Biochemist: What are the two sequences?

The target, bacterial small ribosomal subunit protein bS16: MLKIKLTPTGKRNHRQYRIVVAEDREKLTGNIIEHLGHFDPHAKADQVKLNRDLYQSWLAKGAQPTQTIRALVAKSQMVSPANH

The starting antibody Fv: VH: EVQLVQSGAEVKKPGSSVKVSCKASGGTFNNYEVSWVRQAPGQGLEWMGGIFAEYDLPNYAQKFQGRVTITADESTSTAYMELSSLRSEDTAVYYCARFNEDEDEPPIWGQGTLVTVSS VL: NFMLTQPHSVSESPGKTVTISCTRSSGRFNFRYVYWYQQRPGSAPTTVIYRGNKRPSGVPDRFSGSIDSSSNSASLTISGLKTEDEADYYCQSSSLSGLLYVFGGGTKLTVL

A model of the two together, with the target as the first chain:
Amino acid sequence: MLKIKLTPTGKRNHRQYRIVVAEDREKLTGNIIEHLGHFDPHAKADQVKLNRDLYQSWLAKGAQPTQTIRALVAKSQMVSPANH
Amino acid sequence: EVQLVQSGAEVKKPGSSVKVSCKASGGTFNNYEVSWVRQAPGQGLEWMGGIFAEYDLPNYAQKFQGRVTITADESTSTAYMELSSLRSEDTAVYYCARFNEDEDEPPIWGQGTLVTVSS
Amino acid sequence: NFMLTQPHSVSESPGKTVTISCTRSSGRFNFRYVYWYQQRPGSAPTTVIYRGNKRPSGVPDRFSGSIDSSSNSASLTISGLKTEDEADYYCQSSSLSGLLYVFGGGTKLTVL
């Protein structure tokens, strides 16, 4: 099953994340197929950087975003924090 | 086996704040959402908000926006819900629950914390 | 936003079968996001069905969950009713964004 998920990067006390398409298997995580963006929880602004056209194209191909990815994308589209 | 252990019952006056804790004993909140759900006497379950603790990503129900703050401390595997400007209508049992909709495992619930708001 | 509507109460005799409905007001149910909780008086809720039709360890197989997409509803079915099944039952689902969770109003099951 193709998934869209966060993968950690950076230092342990300054963890950042890549938004990726990957094959998710019971044993081990498969290879990263595509890089869609970046999430920096420590940034003052623009914490989420996402190639939205590429994201939508992978959704259309049946890739399944995790709950965290759905929440992150929805929050990054809002003018204020109180929506959706 | 993971258990969610909540802080003890509290009696509060109107206009004050309450902060309830929820500790994952024997586990962690990494890879989980911690939700806060309340139940007024004789009423149903009402979702207040939650947090993806690993990412410090809170979400709040519109009804509680501006009055509720949900936080987590990864080092102690403890989540917190603070509700401010308390009213008598906030008298309820407050539950935490640990969810992951993407995993093949059931949500688990804390034992509940009674908060009584009286003059 | 959406609402989940449940009947206020249902009752049935021991050994019989009941079905508790949960109808979503807008947006389609996704089978992966439907959960059912049992709450006995004075106790915390416990999960009886998760991800639409799965039972946690220790939940009897007489509990089952289903979705009817034509009526946009989910159902909890309890067969072989026992007096210990007497409780309040809540359905729960999330929004498509994953940001919001909604509970049904709850159903009081009485076993006569």

And where do they meet?

Structural biologist: Mostly along the target helix beginning at Gln67, and at a neighbouring patch formed by Leu6, Tyr17 and Phe39. H: and L: mark the antibody's heavy and light chains, each numbered sequentially; unprefixed residues are the target's. All structures and binding effects here are predictions, not experimental findings. Each step modifies the reference, the best design so far.

Biochemist: What does H:Asp102Thr do?

Structural biologist: This CDR-H3 aspartate lies against Thr66 and Gln67, hydrogen-bonds to the Gln67 backbone and forms a salt bridge with Arg70. Computed binding hardly changes. Threonine touches Lys3 instead, while H:Glu101 takes over contacts with Thr66 and the Gln67 backbone, which may compensate.

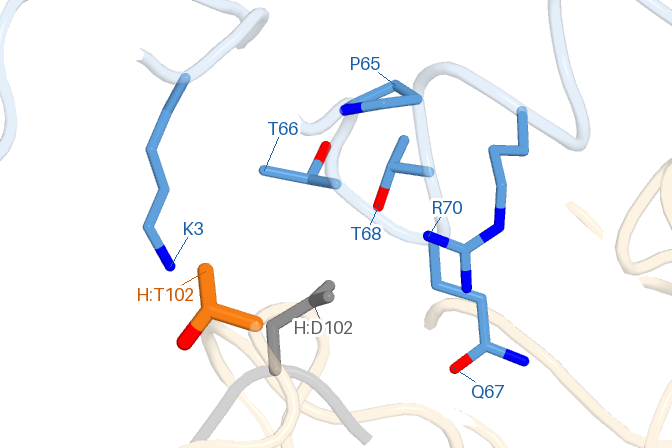
H:Asp102Thr, with the old side chain gray, the new one orange, and target residues including Lys3, Gln67 and Arg70 blue. Dashes in these pictures mark polar contacts in a single prediction; only those that persist from model to model count as bonds in the text.

Biochemist: And H:Tyr55Lys with H:Asp102Ser?

Structural biologist: The CDR-H2 tyrosine rests on Leu6, Tyr17, Phe39 and Thr68; the aspartate sits as just described. The pair ranks far worse, with no reliable pose. Placing a charge on that largely hydrophobic patch is a plausible cause, though neither mutation is isolated.

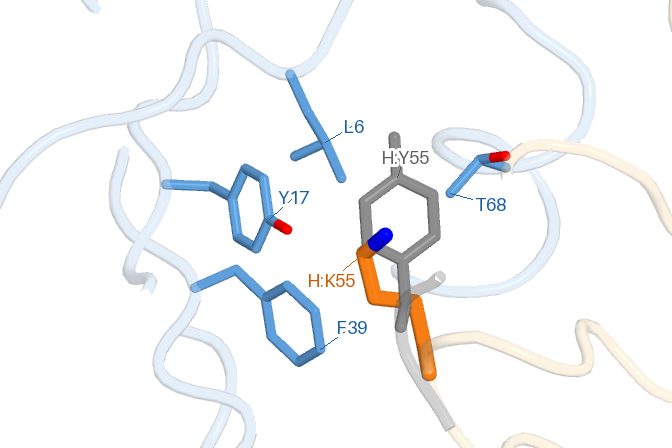
H:Tyr55Lys with target Leu6, Tyr17, Phe39 and Thr68.

Biochemist: What about H:Asp102Tyr?

Structural biologist: Replacing the same aspartate beside Gln67 and Arg70 again scores level with the reference. Tyrosine lies against Arg25 and Thr66, and H:Glu103 now pairs with Arg70. The loop's acidic residues seem able to cover for one another.

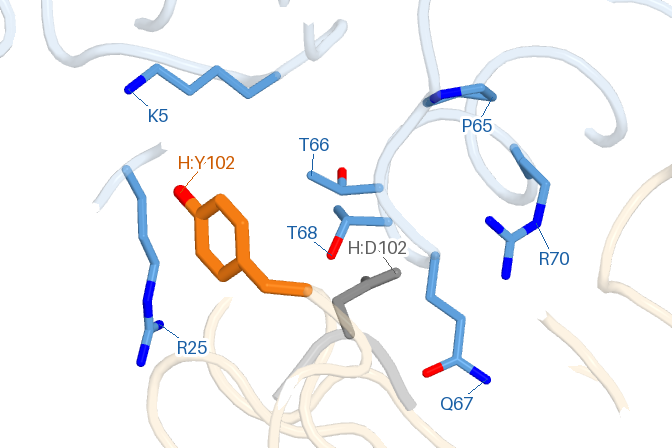
H:Asp102Tyr with target residues including Arg25, Thr66 and Arg70.

Biochemist: Suppose we combine H:Glu33Leu and L:Tyr33Phe?

Structural biologist: The CDR-H1 glutamate hydrogen-bonds to Gln67, and the CDR-L1 tyrosine both touches and hydrogen-bonds to Arg70. This design is predicted to bind more tightly and becomes the reference. Leucine only grazes Gln67, phenylalanine stays against Arg70, and H:Glu101 gains hydrogen bonds to Thr68 and the Gln67 backbone. Removing a charge near the acidic CDR-H3 may help it settle, but either mutation could be responsible.

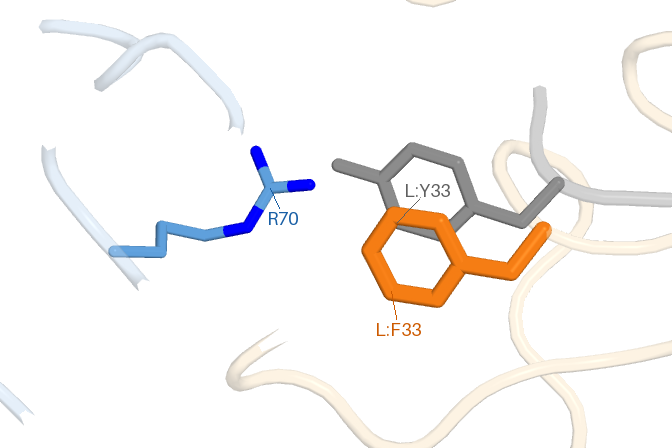
L:Tyr33Phe with target Arg70.

Biochemist: How does H:Glu103Asp fare?

Structural biologist: The glutamate forms a salt bridge with Arg70. Computed binding goes down. Aspartate loses that bridge and merely brushes Gln67; being one carbon shorter, it probably cannot reach in this pose.

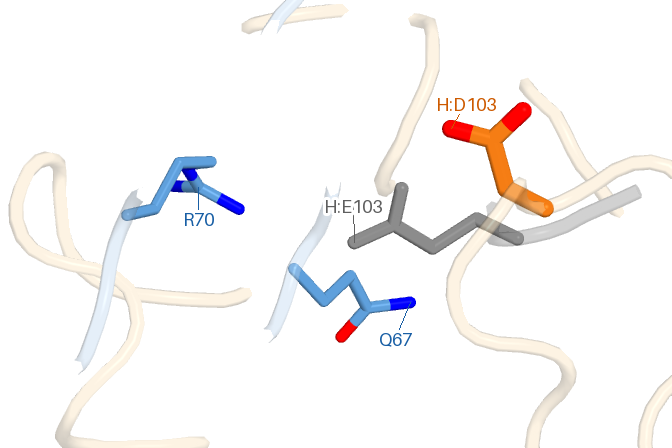
H:Glu103Asp with target Gln67 and Arg70.

Biochemist: And H:Phe52Tyr with H:Glu101Arg?

Structural biologist: The phenylalanine covers Gln67, Thr68 and Ala71. The glutamate touches Thr66 and hydrogen-bonds to Thr68 and, backbone to backbone, Gln67. The pair scores far below the reference and cannot be placed confidently. Arginine may suit the start of a helix poorly, since exposed backbone amides there favor negative charge, but the tyrosine could contribute too.

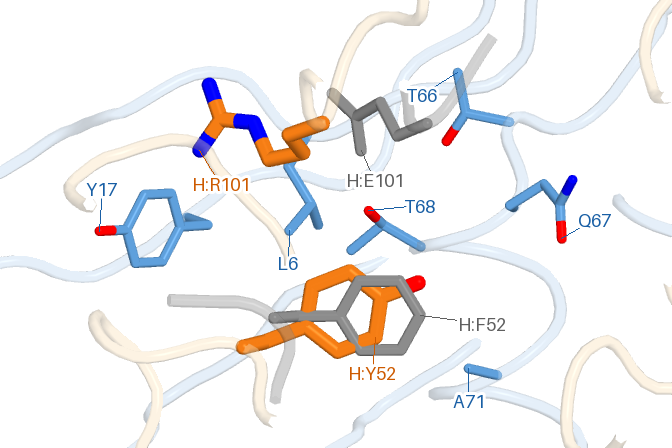
H:Glu101Arg and H:Phe52Tyr with target residues including Thr66, Gln67, Thr68 and Ala71.

Biochemist: What happens with H:Glu101Tyr alone?

Structural biologist: It replaces that same glutamate beside Thr66, Gln67 and Thr68, and is predicted to bind more weakly. Only the backbone bond to Gln67 survives, suggesting that a bulky ring cannot stand in for the carboxylate at Thr68.

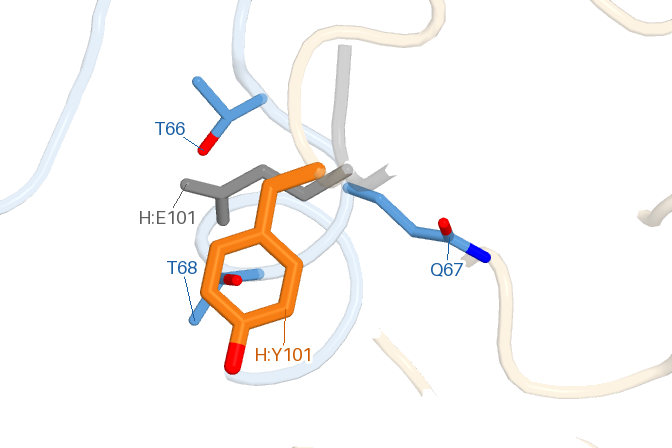
H:Glu101Tyr with target Thr66, Gln67 and Thr68.

Biochemist: And H:Tyr55Asp plus H:Glu101Met?

Structural biologist: The old residues contact the hydrophobic patch and the helix start, respectively. This step is far inferior by the score, and yields no trustworthy pose. Both sites are plausibly mismatched, with a charge facing nonpolar surface and a nonpolar chain facing hydrogen-bond donors.

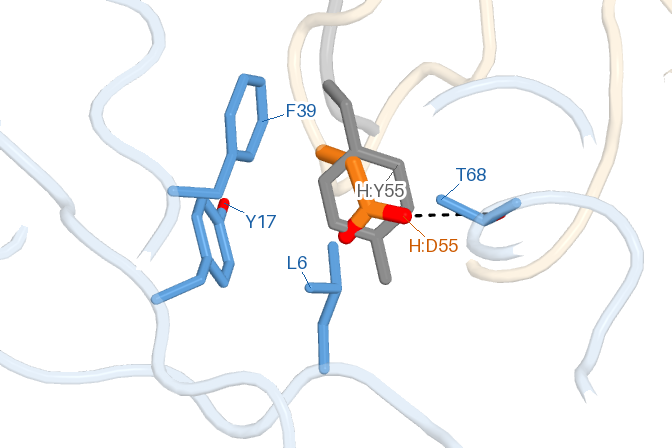
H:Tyr55Asp with target Leu6, Tyr17, Phe39 and Thr68.

Biochemist: What does H:Leu57Met change?

Structural biologist: This CDR-H2 leucine touches Phe39 and Leu72. The ranking is about the same. Methionine keeps only Leu72, so the Phe39 contact appears dispensable here.

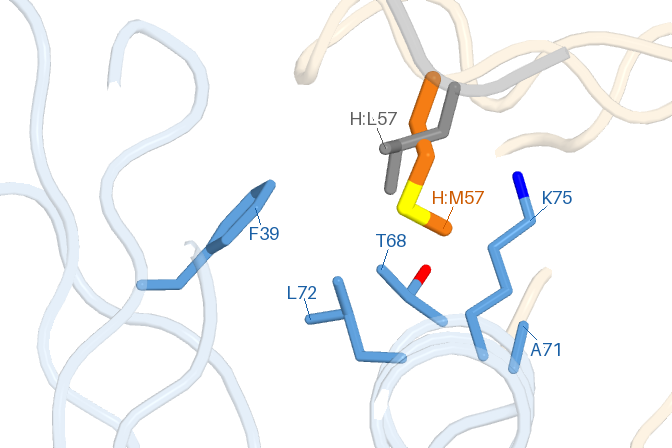
H:Leu57Met with target residues including Phe39 and Leu72.

Biochemist: How about L:Phe31Arg with L:Gly98Ile?

Structural biologist: The CDR-L1 phenylalanine has no stable target contact, and the CDR-L3 glycine only skims Gln67. Computed binding goes up, making this the reference. Isoleucine nestles against Val73 and Ala74, while arginine finds no steady partner. The pose shifts, adding hydrogen bonds from H:Asn59 to the Ala71 backbone and from the H:Asn100 backbone to Gln67, but losing one to Lys75. New hydrophobic packing is a likely explanation, although the mutations are not separated.

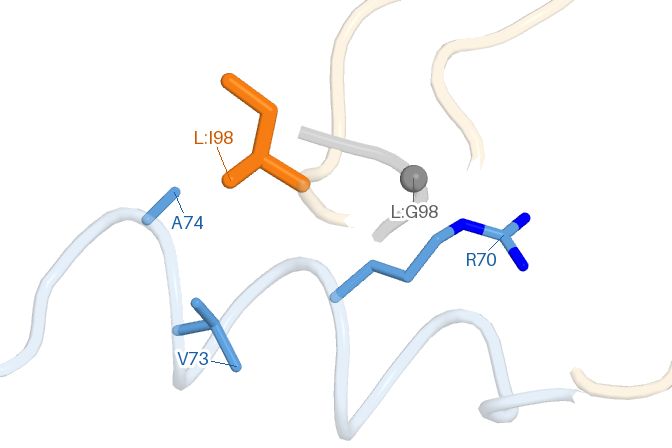
L:Gly98Ile with target Arg70, Val73 and Ala74, the old binder overlaid on the new pose.

Biochemist: And L:Leu96Trp?

Structural biologist: The leucine lightly touches the target's Tyr55, Leu59, Pro65 and Arg70. Computed binding holds steady. Tryptophan only grazes Pro65 and Arg70, so its bulk apparently adds little useful packing.

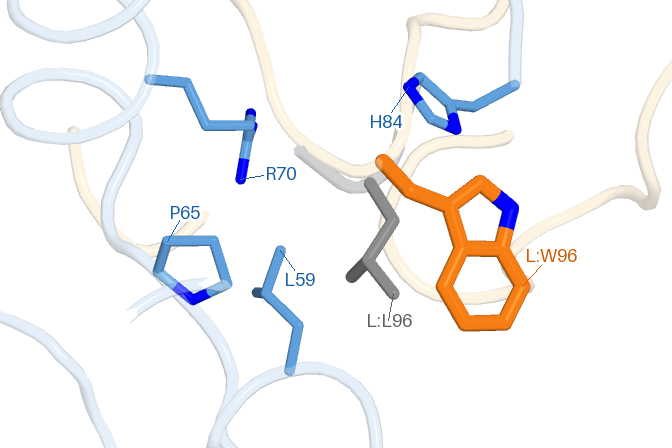
L:Leu96Trp with target residues including Leu59, Pro65 and Arg70.

Biochemist: What of L:Ser97Tyr together with L:Leu99Ile?

Structural biologist: The serine's backbone hydrogen-bonds to target Tyr55. The leucine lies against Arg70 and Ala71 and shares a backbone hydrogen bond with Arg70. The pair ranks worse. Tyrosine reaches Gln56 and Leu59, but isoleucine has no lasting contact and both bonds disappear. Branching close to the backbone may keep isoleucine from seating against the helix.

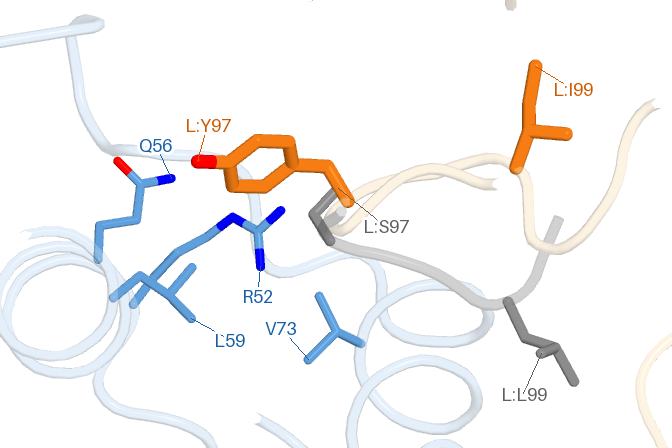
L:Ser97Tyr and L:Leu99Ile with target residues including Gln56, Leu59 and Val73, the old binder overlaid on the new pose.

Biochemist: And H:Glu101His with L:Arg32Gly?

Structural biologist: The glutamate holds Thr66, Gln67 and Thr68, and the arginine touches and hydrogen-bonds to Gln64. This design scores below the reference. Histidine retains just the backbone bond to Gln67, and glycine makes no stable contact. Either loss of polar interactions could explain it.

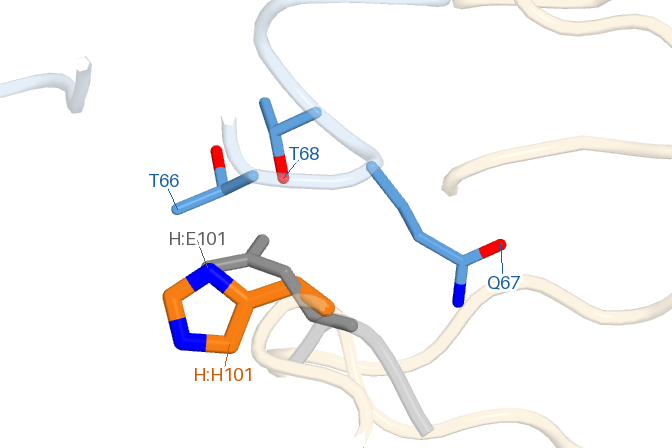
H:Glu101His with target Thr66, Gln67 and Thr68.

Biochemist: What if H:Phe52Tyr is paired with L:Leu96Arg?

Structural biologist: The phenylalanine sits on Gln67, Thr68 and Ala71, while the leucine makes only glancing contacts around Leu59 and Pro65. The pair is predicted to bind more weakly. Tyrosine adds a hydrogen bond to Gln67 and arginine one to the Leu59 backbone, but H:Asp102's neighbour H:Glu101 loses Thr66 and trades its Gln67 backbone bond for one to Thr68. L:Arg32 also approaches the like-charged Arg70. These disturbances may outweigh the new bonds.

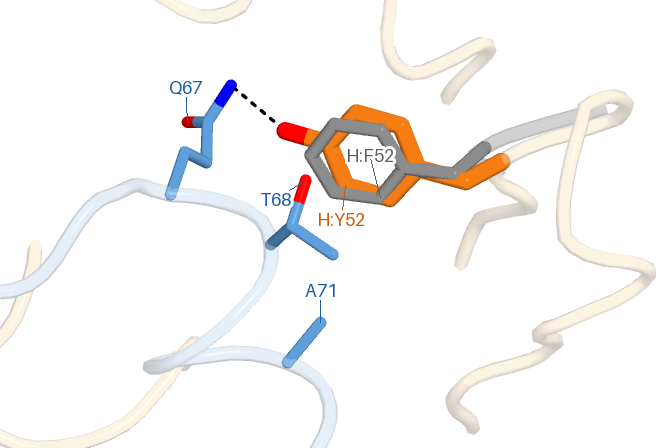
H:Phe52Tyr with target Gln67, Thr68 and Ala71.

Biochemist: And L:Ser97Tyr by itself?

Structural biologist: The serine bonds to target Tyr55 through its backbone. The mutant ranks about level. Tyrosine preserves that bond and adds contact with Leu59. This points to L:Leu99Ile, alone or in combination, as the earlier pair's liability.

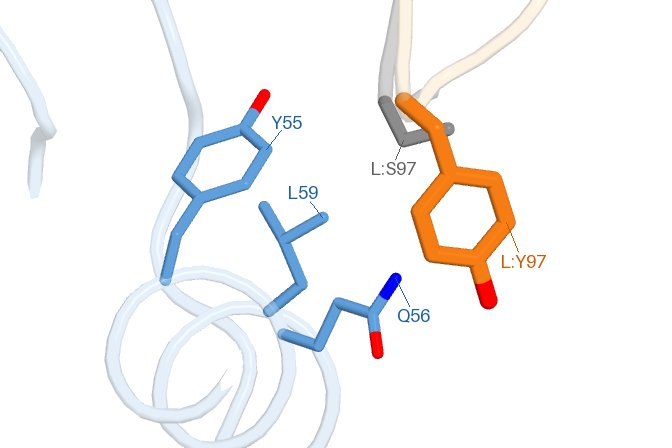
L:Ser97Tyr with target Tyr55, Gln56 and Leu59.

Biochemist: How do H:Tyr55Phe and H:Glu103Asp do together?

Structural biologist: The tyrosine covers the hydrophobic patch, and the glutamate touches Gln67 and pairs with Arg70. Computed binding is essentially unchanged. Phenylalanine keeps the same contacts, so the hydroxyl seems unnecessary. Aspartate hydrogen-bonds to Gln67 and this time retains the salt bridge, perhaps because the shifted pose brings Arg70 within reach.

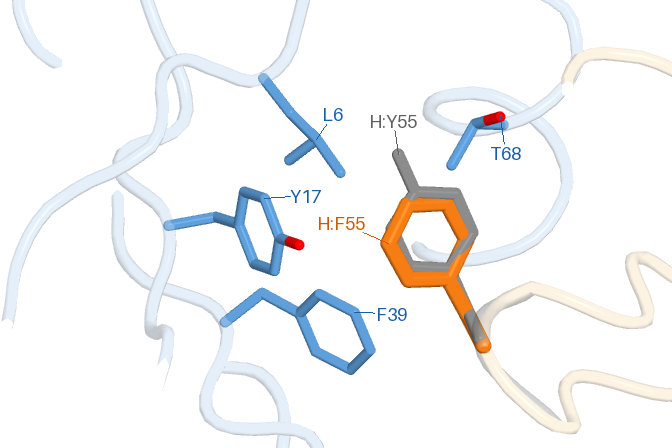
H:Tyr55Phe with target Leu6, Tyr17, Phe39 and Thr68.

Biochemist: What about H:Glu101Asp?

Structural biologist: The glutamate lies against Thr66 and Thr68, bonding to Thr68 and the Gln67 backbone. The mutant is superior by the score and becomes the reference. Aspartate keeps those bonds and adds others to the backbones of Gln67 and Thr68. The shorter chain probably positions its carboxylate to cap the helix.

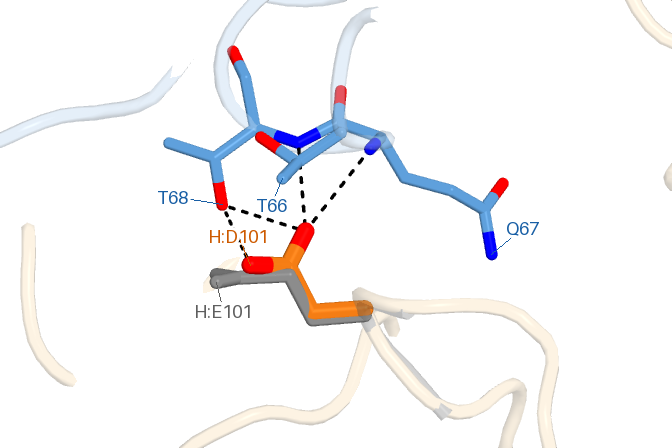
H:Glu101Asp with target Thr66, Gln67 and Thr68.

Biochemist: And H:Tyr55Leu with L:Tyr101Asn?

Structural biologist: H:Tyr55 covers the patch, while L:Tyr101 touches and hydrogen-bonds to Gln67. The pair scores on a par with the reference. Leucine keeps Tyr17, Phe39 and Thr68 but loses Leu6, and asparagine has no steady contact. New packing elsewhere, including H:Leu33 against Gln67, may offset the losses.

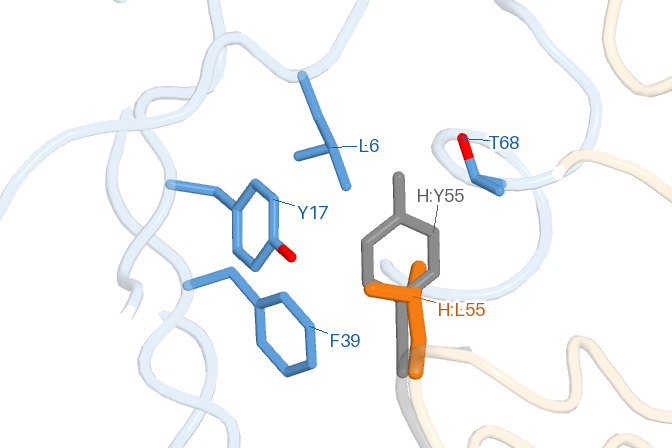
H:Tyr55Leu with target Leu6, Tyr17, Phe39 and Thr68.

Biochemist: Which design is best overall?

Structural biologist: The one carrying H:Glu33Leu, H:Glu101Asp, L:Phe31Arg, L:Tyr33Phe and L:Gly98Ile. It ranks far better than the start, and its interface is predicted with moderate confidence.

Its sequence: VH: EVQLVQSGAEVKKPGSSVKVSCKASGGTFNNYLVSWVRQAPGQGLEWMGGIFAEYDLPNYAQKFQGRVTITADESTSTAYMELSSLRSEDTAVYYCARFNDDEDEPPIWGQGTLVTVSS VL: NFMLTQPHSVSESPGKTVTISCTRSSGRFNRRFVYWYQQRPGSAPTTVIYRGNKRPSGVPDRFSGSIDSSSNSASLTISGLKTEDEADYYCQSSSLSILLYVFGGGTKLTVL

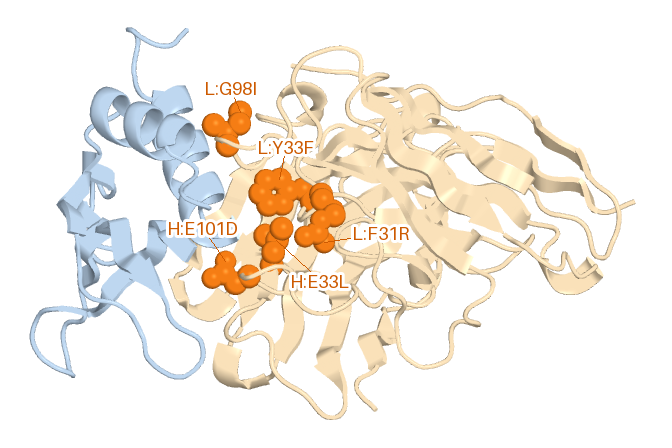
The final complex, with the target pale blue, the binder pale orange and side chains that differ from the start as orange spheres.

Biochemist: So what does this target want from a binder?

Structural biologist: The predictions favor a short acid at H:101 to cap the helix at Gln67 and Thr68, and an acid at H:103 that can reach Arg70. They favor a hydrophobic side chain at H:55 on the Tyr17 and Phe39 patch, where tyrosine, phenylalanine and leucine all appear workable. Along the helix, H:Phe52, H:Leu57, L:Phe33, L:Ile98 and L:Leu99 supply nonpolar packing, whereas H:102, L:96 and L:97 tolerate some variety.

They disfavor giving up the acid at H:101. Charge at H:55, tyrosine at H:52 and isoleucine at L:99 also look best avoided, though those warnings rest on paired mutations.